Designing a nanobody against a DUF4249 family protein

The target was a DUF4249 family protein from a Cryomorphaceae bacterium: MIKRTYTLIVPLALFATSFYSCKKIDQSPDYPFTITVKTLEDSTRIQNAKVEIYVPPTIGSKVTFVASTDEKGEVSFEYDKDAVFNVRATRGSSQANSTPTYIGCTYVRLEPNKHVYQTVYIRPYDPEAPGCTL

The starting nanobody (numbered sequentially, like the target): EVQLVESGGGLVQPGGSLRLSCAASDYLSSILAMGWYRQAPGKGREFVAAIFIGDLTYYADSVKGRFTISRDNSKNTVYLQMNSLRAEDTAVYYCAAVLKSQLFGPYWGQGTQVTVSS

This is the structural model for those sequences.
Amino acid sequence: MIKRTYTLIVPLALFATSFYSCKKIDQSPDYPFTITVKTLEDSTRIQNAKVEIYVPPTIGSKVTFVASTDEKGEVSFEYDKDAVFNVRATRGSSQANSTPTYIGCTYVRLEPNKHVYQTVYIRPYDPEAPGCTL
Amino acid sequence: EVQLVESGGGLVQPGGSLRLSCAASDYLSSILAMGWYRQAPGKGREFVAAIFIGDLTYYADSVKGRFTISRDNSKNTVYLQMNSLRAEDTAVYYCAAVLKSQLFGPYWGQGTQVTVSS
């Protein structure tokens, strides 16, 4: 017979765990976002593009997040408060010059408890129209 | 092309206040952010404050609590209210703007001198 206090202990543990979990989740909003990198010319999704997320507009600002796009041309991040970030995507560089072959910039505005999606378009780097702070 | 015109600089005593203005030639709706940088003699240009779409603001640690950035969309103008000024705040203050596209810029004003001296 399974009429022992084990049945009561199990419900209490599950109840306490569920109560604790629900309470923690409901108190703090999440700020998830996904960046897609595409070519400006034909909107081709670009794998292995470097995506830098940084606090604007700062000369010499430290990057808050950095990662490379996956095979779908996507990279995802999560933050813990309202923010507007600069997004810089680059592909390629020469050994004699740190200048990337392709560059693009945009911004992303985060929203509480809403997954935000933003696309950055990269184009060949042009030193006469750099667009982004490098 | 965006043109930026700064005004409001001048000479002020330590502890005093000044209000800088930056008028933009384009509607602010095309601008992602406007902000202020400063350059003291013999120093590089450093970030002071910025205001983004949605009125999100950012400040350098050295000015937090003393400086306030704001904007008036009807006048295409961004303001920097500078309170409790110190000698180390002496610099040329430059307005900067970044367009939503970020294919062009950042754009810079020509600067306004702020001097904090007794």

All structures here were modeled, and every effect on binding is a prediction drawn from them rather than a measurement.

1. Tyr58Met + Gln102Val, in the binder's CDR2 and CDR3, gave a predicted loss. The swaps replaced an aromatic ring with a flexible chain and a polar amide with a small branched group. Neither design could be placed reliably on the target, so contacts could not explain the difference. The starting sequence remained the incumbent.

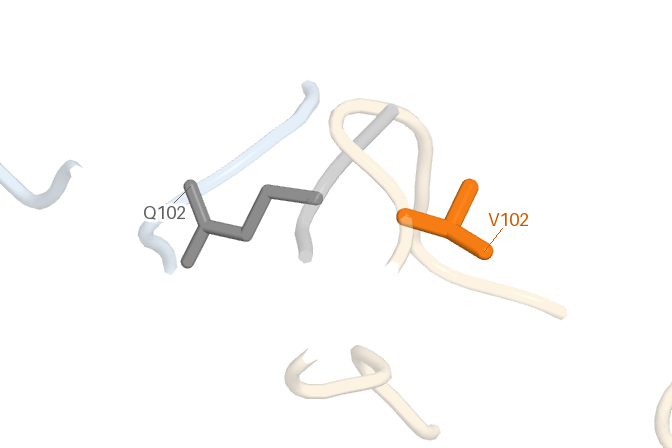
The Gln102Val site, with the old binder overlaid on the new pose, the old side chain gray and the new one orange; target residues are blue in close-ups, but none is near enough to appear here. In every panel, a dashed line is a polar contact in that particular model; a bond that most other predictions lack is treated as absent in the text.

2. Gly54Ser + Leu56His, both in CDR2, was predicted to weaken binding. Serine allows less backbone freedom than glycine, and histidine is more polar than leucine. The binder's position was still uncertain, leaving no way to say whether either property mattered, and the pair was dropped.

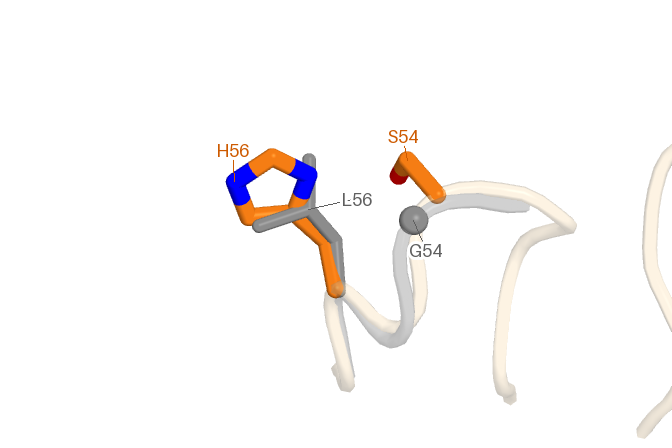
Leu56His and Gly54Ser, with the old binder overlaid on the new pose and no target residue near enough to draw.

3. Gln102Ser brought a predicted loss. This CDR3 swap kept the side chain polar but shortened its reach. With no dependable pose before or after, the result could not be tied to any contact, and glutamine stayed.

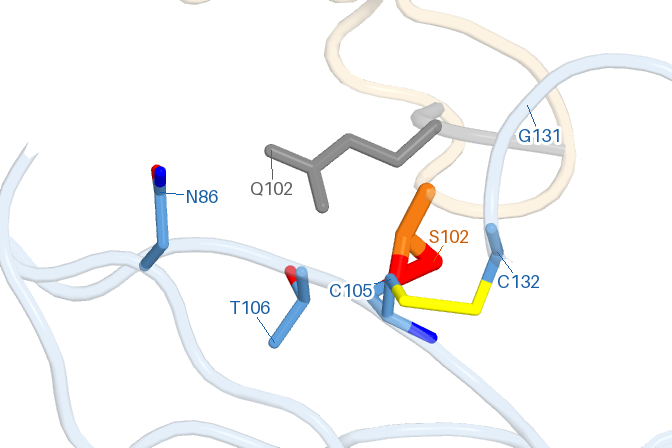
Gln102Ser, shown with target residues Asn86, Cys105, Thr106, Gly131 and Cys132.

4. Lys100Val, also in CDR3, was predicted to destabilize the complex. It traded a long, positively charged side chain for a short hydrophobic one. The model again offered no trustworthy interface to interpret, so the starting sequence carried on.

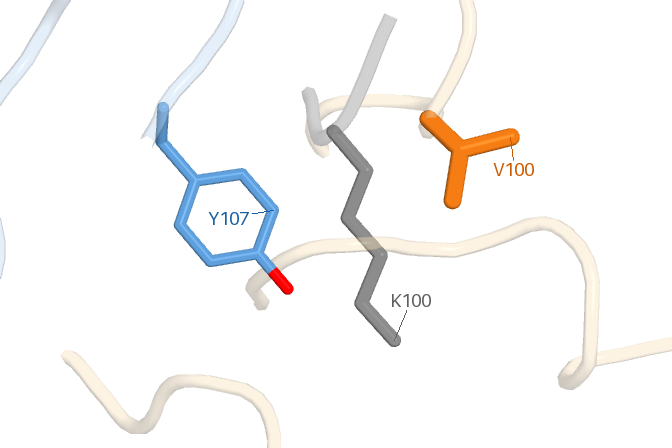
Lys100Val, shown with the target's Tyr107.

5. Phe52Leu + Val98Glu, in CDR2 and CDR3, produced a large predicted gain. The binder now had a well-defined pose. Its Leu52 rested against the target's Ile59 and Val84, a natural match of aliphatic side chains. Its Glu98 lay against the target's Pro57 and hydrogen-bonded to the target's Asn86, whose amide can donate to a carboxylate in a way it cannot to valine. The swaps arrived together, so neither could claim the gain alone. Both went into the new incumbent.

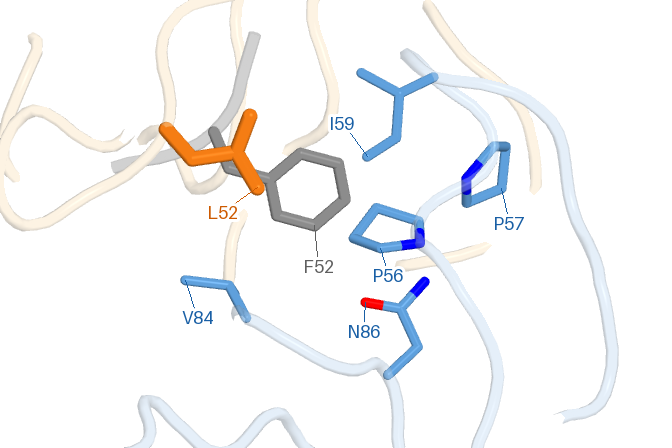
Phe52Leu, shown with target residues Pro56, Pro57, Ile59, Val84 and Asn86.

6. Gly105Arg, in CDR3, was predicted to strengthen binding. The glycine had only grazed the target's Pro57, and the arginine made no lasting contact at all. Next door, however, the binder's Phe104 gained packing against the target's Tyr54, Asn86 and Val87. The benefit was probably indirect: replacing a very flexible glycine may have favored a loop shape that seated the phenyl ring. Arg105 was carried forward.

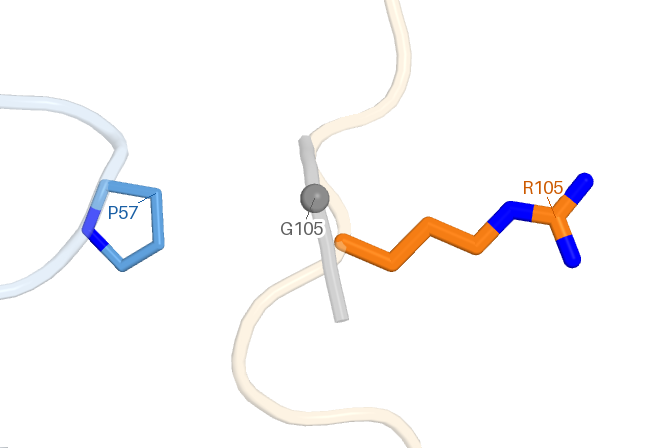
Gly105Arg, shown with the target's Pro57.

7. Ile53Pro + Glu98Ile, in CDR2 and CDR3, led to a large predicted loss. The binder's Ile53 had packed against the target's Val84, Tyr107 and Arg109, whereas proline only brushed Val84 and Arg109. Ile98 sat against the target's Pro57 and Thr58 but could not keep the hydrogen bond to its Asn86. Elsewhere, the backbone of binder Leu103 bonded to that asparagine, and binder Phe47 met the target's Gly60. The thinner packing and the missing carboxylate were both plausible causes, and the incumbent stood.

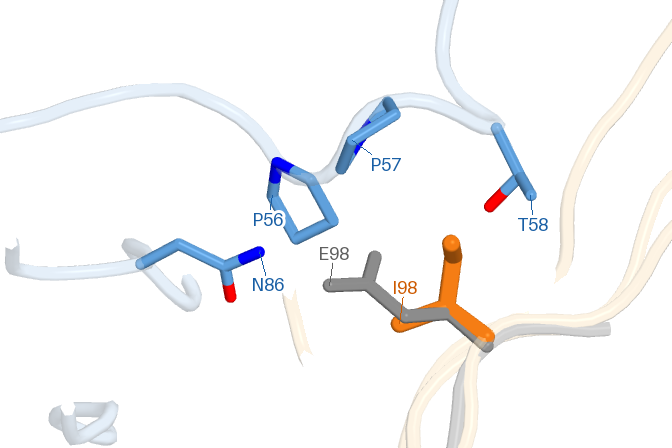
Glu98Ile, shown with target residues Pro56, Pro57, Thr58 and Asn86.

8. Ala96Pro, at the base of CDR3, was predicted to stabilize the complex. Alanine had made no consistent contact, and proline only skimmed the target's Thr58. The more telling change was in the binder's framework, where Tyr37 gained hydrogen bonds to the backbone of the target's Pro57 and Gly60. The swap may have adjusted how that target loop sat against the body of the nanobody. This design became the incumbent.

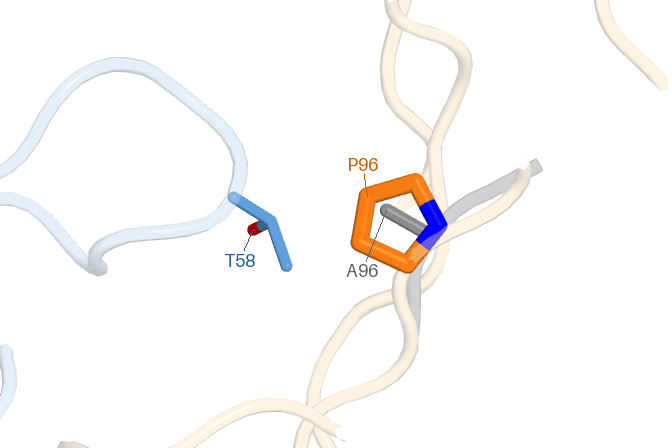
Ala96Pro, shown with the target's Thr58.

9. Tyr58Trp + Phe104Trp, in CDR2 and CDR3, was predicted to weaken binding sharply. Each tryptophan kept its predecessor's partners: the target's Ile59 for position 58, and its Tyr54, Asn86, Val87, Arg88 and Cys105 for position 104. The binder's Leu32 even added a contact with the target's Pro56. The contacts therefore did not explain the loss, though a bulkier ring may have fitted poorly at one site or both. Neither swap was kept.

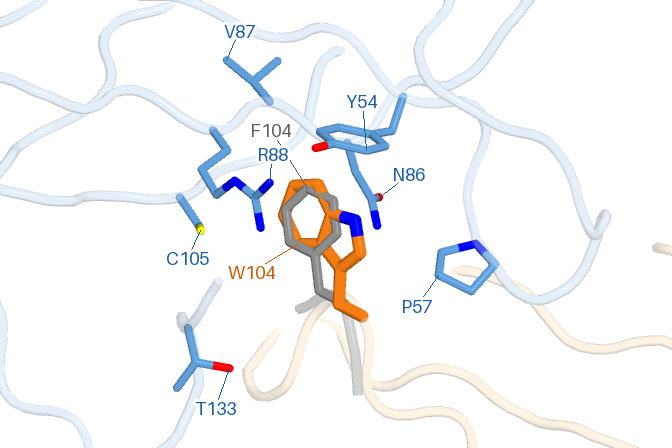
Phe104Trp, shown with target residues Tyr54, Pro57, Asn86, Val87, Arg88, Cys105 and Thr133.

10. With Arg105Pro in CDR3 came a large predicted loss. Arginine had by now been making slight contact with the target's Thr133, and proline had no steady partner. The binder's Tyr37 lost its bond to the backbone of target Pro57, while its Leu103 and Phe104 came away from the target's Cys105 and Tyr54, respectively. Binder Glu98 gained packing on target Pro56 and hydrogen bonds to target Thr58, which did not compensate. Taken with step 6, this suggested that position 105 shaped the loop, with glycine perhaps too loose and proline too restrictive. Arg105 stayed.

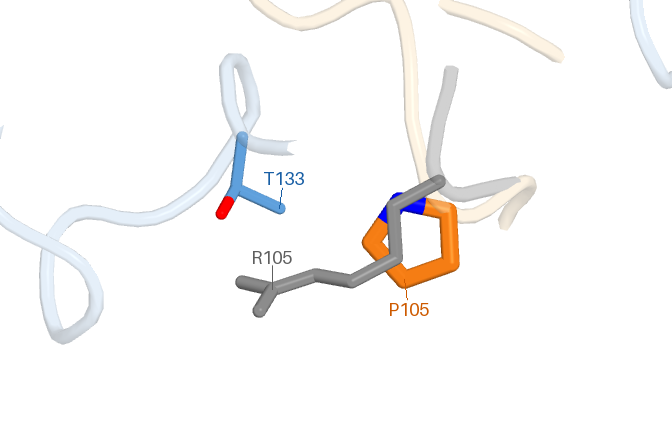
Arg105Pro, shown with the target's Thr133.

11. Ile53Leu + Glu98Ile, in CDR2 and CDR3, was predicted to destabilize the complex substantially. Leucine still reached the target's Val84 and Tyr107 but missed its Arg109. Ile98 again packed on the target's Pro57 and Thr58, leaving target Asn86 to bond with the backbone of binder Leu103. The binder's Leu32 and Leu52 picked up the target's Pro56, while its Pro106 lost the target's Pro57. Because the Glu98 swap was shared with step 7, neither step isolated position 53. The incumbent was unchanged.

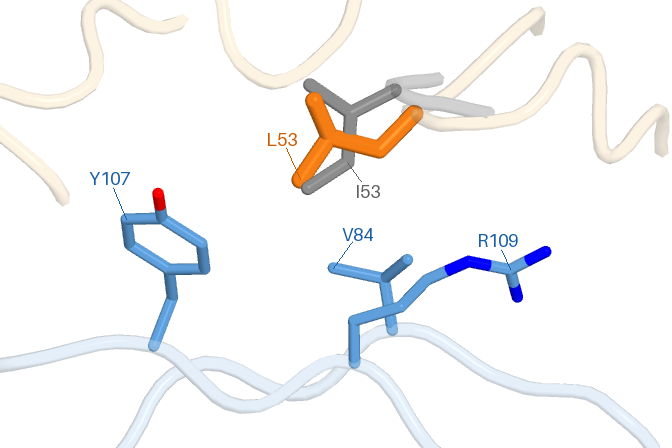
Ile53Leu, shown with target residues Val84, Tyr107 and Arg109.

12. Glu98Ser on its own caused a large predicted loss. Glutamate had packed on the target's Pro57 and bonded to its Asn86, but serine made only glancing contact with target Pro57 and Thr58. Binder Tyr37 lost its bond to the backbone of target Pro57, and binder Phe104 exchanged the target's Val87 for Cys132. The backbone of binder Leu103 once more took up Asn86. Polarity alone was apparently not enough at this CDR3 position, since serine lacked the length to do either of glutamate's jobs. The swap was discarded.

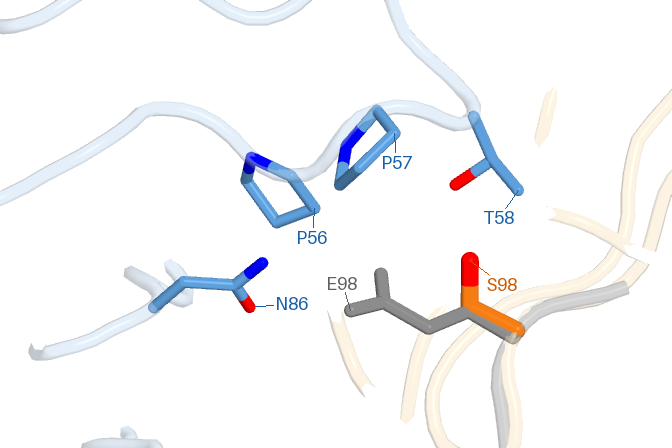
Glu98Ser, shown with target residues Pro56, Pro57, Thr58 and Asn86.

13. Leu32Arg + Leu52Asp, in CDR1 and CDR2, was predicted to weaken binding considerably. Arg32 kept leucine's packing on the target's Val84 and Tyr107, added its Pro56, and hydrogen-bonded to its Asn86 and Val84 backbone. Asp52 stayed against the target's Ile59 and Val84. Meanwhile, binder Tyr37 lost its packing and hydrogen bond with target Thr58, and binder Glu98 slipped off target Pro57. Putting charges on a largely hydrophobic patch may have cost more in shed water than the new bonds repaid, although the blame could not be divided between the swaps. Both leucines were retained.

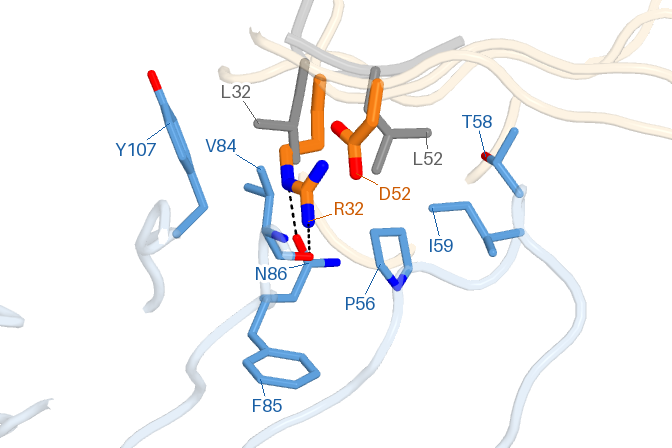
Leu32Arg and Leu52Asp, shown with target residues Pro56, Thr58, Ile59, Val84, Phe85, Asn86 and Tyr107.

14. Glu98Ile by itself gave a predicted loss. Isoleucine packed on the target's Pro57 and Thr58 without bonding to its Asn86. Binder Leu103 packed on and bonded to that asparagine instead, and binder Phe104 made a backbone hydrogen bond with target Gly131. However, binder Tyr37 lost its bonds to the backbone of target Pro57 and Gly60, and binder Pro106 left Pro57. The loss was milder than with serine, perhaps because isoleucine preserved the packing. It was also milder than in step 11, implying that Ile53Leu had carried a cost of its own. Glu98 remained.

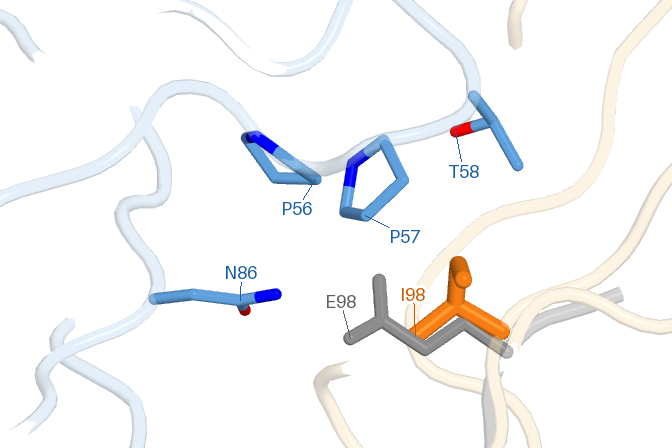
Glu98Ile, shown with target residues Pro56, Pro57, Thr58 and Asn86.

15. Pro96Asp + Pro106Leu, toward opposite ends of CDR3, yielded a predicted gain. Asp96, like the proline before it, made only faint contact with the target's Thr58. Leu106 kept proline's contact with the target's Pro57 and extended it to Thr58. Fuller hydrophobic cover of that loop was a reasonable explanation, but removing the prolines could also have relaxed the CDR3 backbone, and neither swap was tested alone. Both were kept.

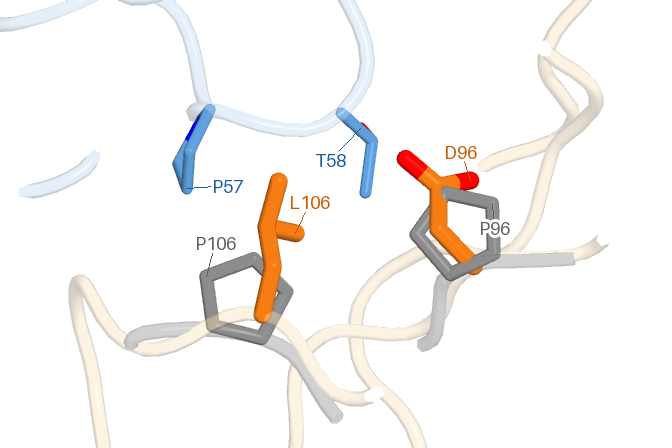
Pro106Leu and Pro96Asp, shown with target residues Pro57 and Thr58.

The design from step 15 was the best overall, with a confidently modeled interface and a large predicted gain over the start. It carried Phe52Leu + Ala96Asp + Val98Glu + Gly105Arg + Pro106Leu: EVQLVESGGGLVQPGGSLRLSCAASDYLSSILAMGWYRQAPGKGREFVAAILIGDLTYYADSVKGRFTISRDNSKNTVYLQMNSLRAEDTAVYYCDAELKSQLFRLYWGQGTQVTVSS

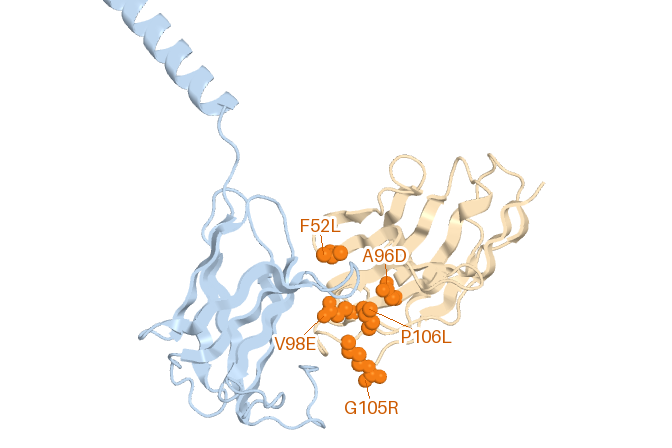
The whole final complex, with the target pale blue, the binder pale orange and the side chains that differ from the start as orange spheres.

The predictions favored a binder that gripped the target's loop from Pro57 to Ile59 together with the neighboring strands. The clearest preference was for glutamate at binder position 98, long enough to pack on target Pro57 and able to accept a hydrogen bond from target Asn86. Around it, binder Tyr37 bonded to the loop's backbone, Ala33 and Leu106 packed on the loop, and Phe47 and Tyr58 covered the target's Ile59.

On the strands, the favored design used medium-sized hydrophobic side chains. Binder Leu32, Leu52 and Ile53 gathered around the target's Val84, with Ile53 also reaching its Tyr107 and Arg109. Binder Phe104 lay across the target's Tyr54, Asn86 to Arg88 and Cys105. Binder Leu103 packed on the target's Cys105 to Tyr107 and, along with Ser101 and Gln102, hydrogen-bonded to the target's tail at Gly131 and Thr133. Binder positions 96 and 105 made little or no contact and seemed to matter through loop shape.

The predictions argued against serine or isoleucine at binder position 98, glycine or proline at 105, and probably leucine at 53. They also disfavored paired charges at 32 and 52 and paired tryptophans at 58 and 104. New hydrogen bonds did not bring a predicted gain when they came at the expense of Tyr37's hold on the target loop.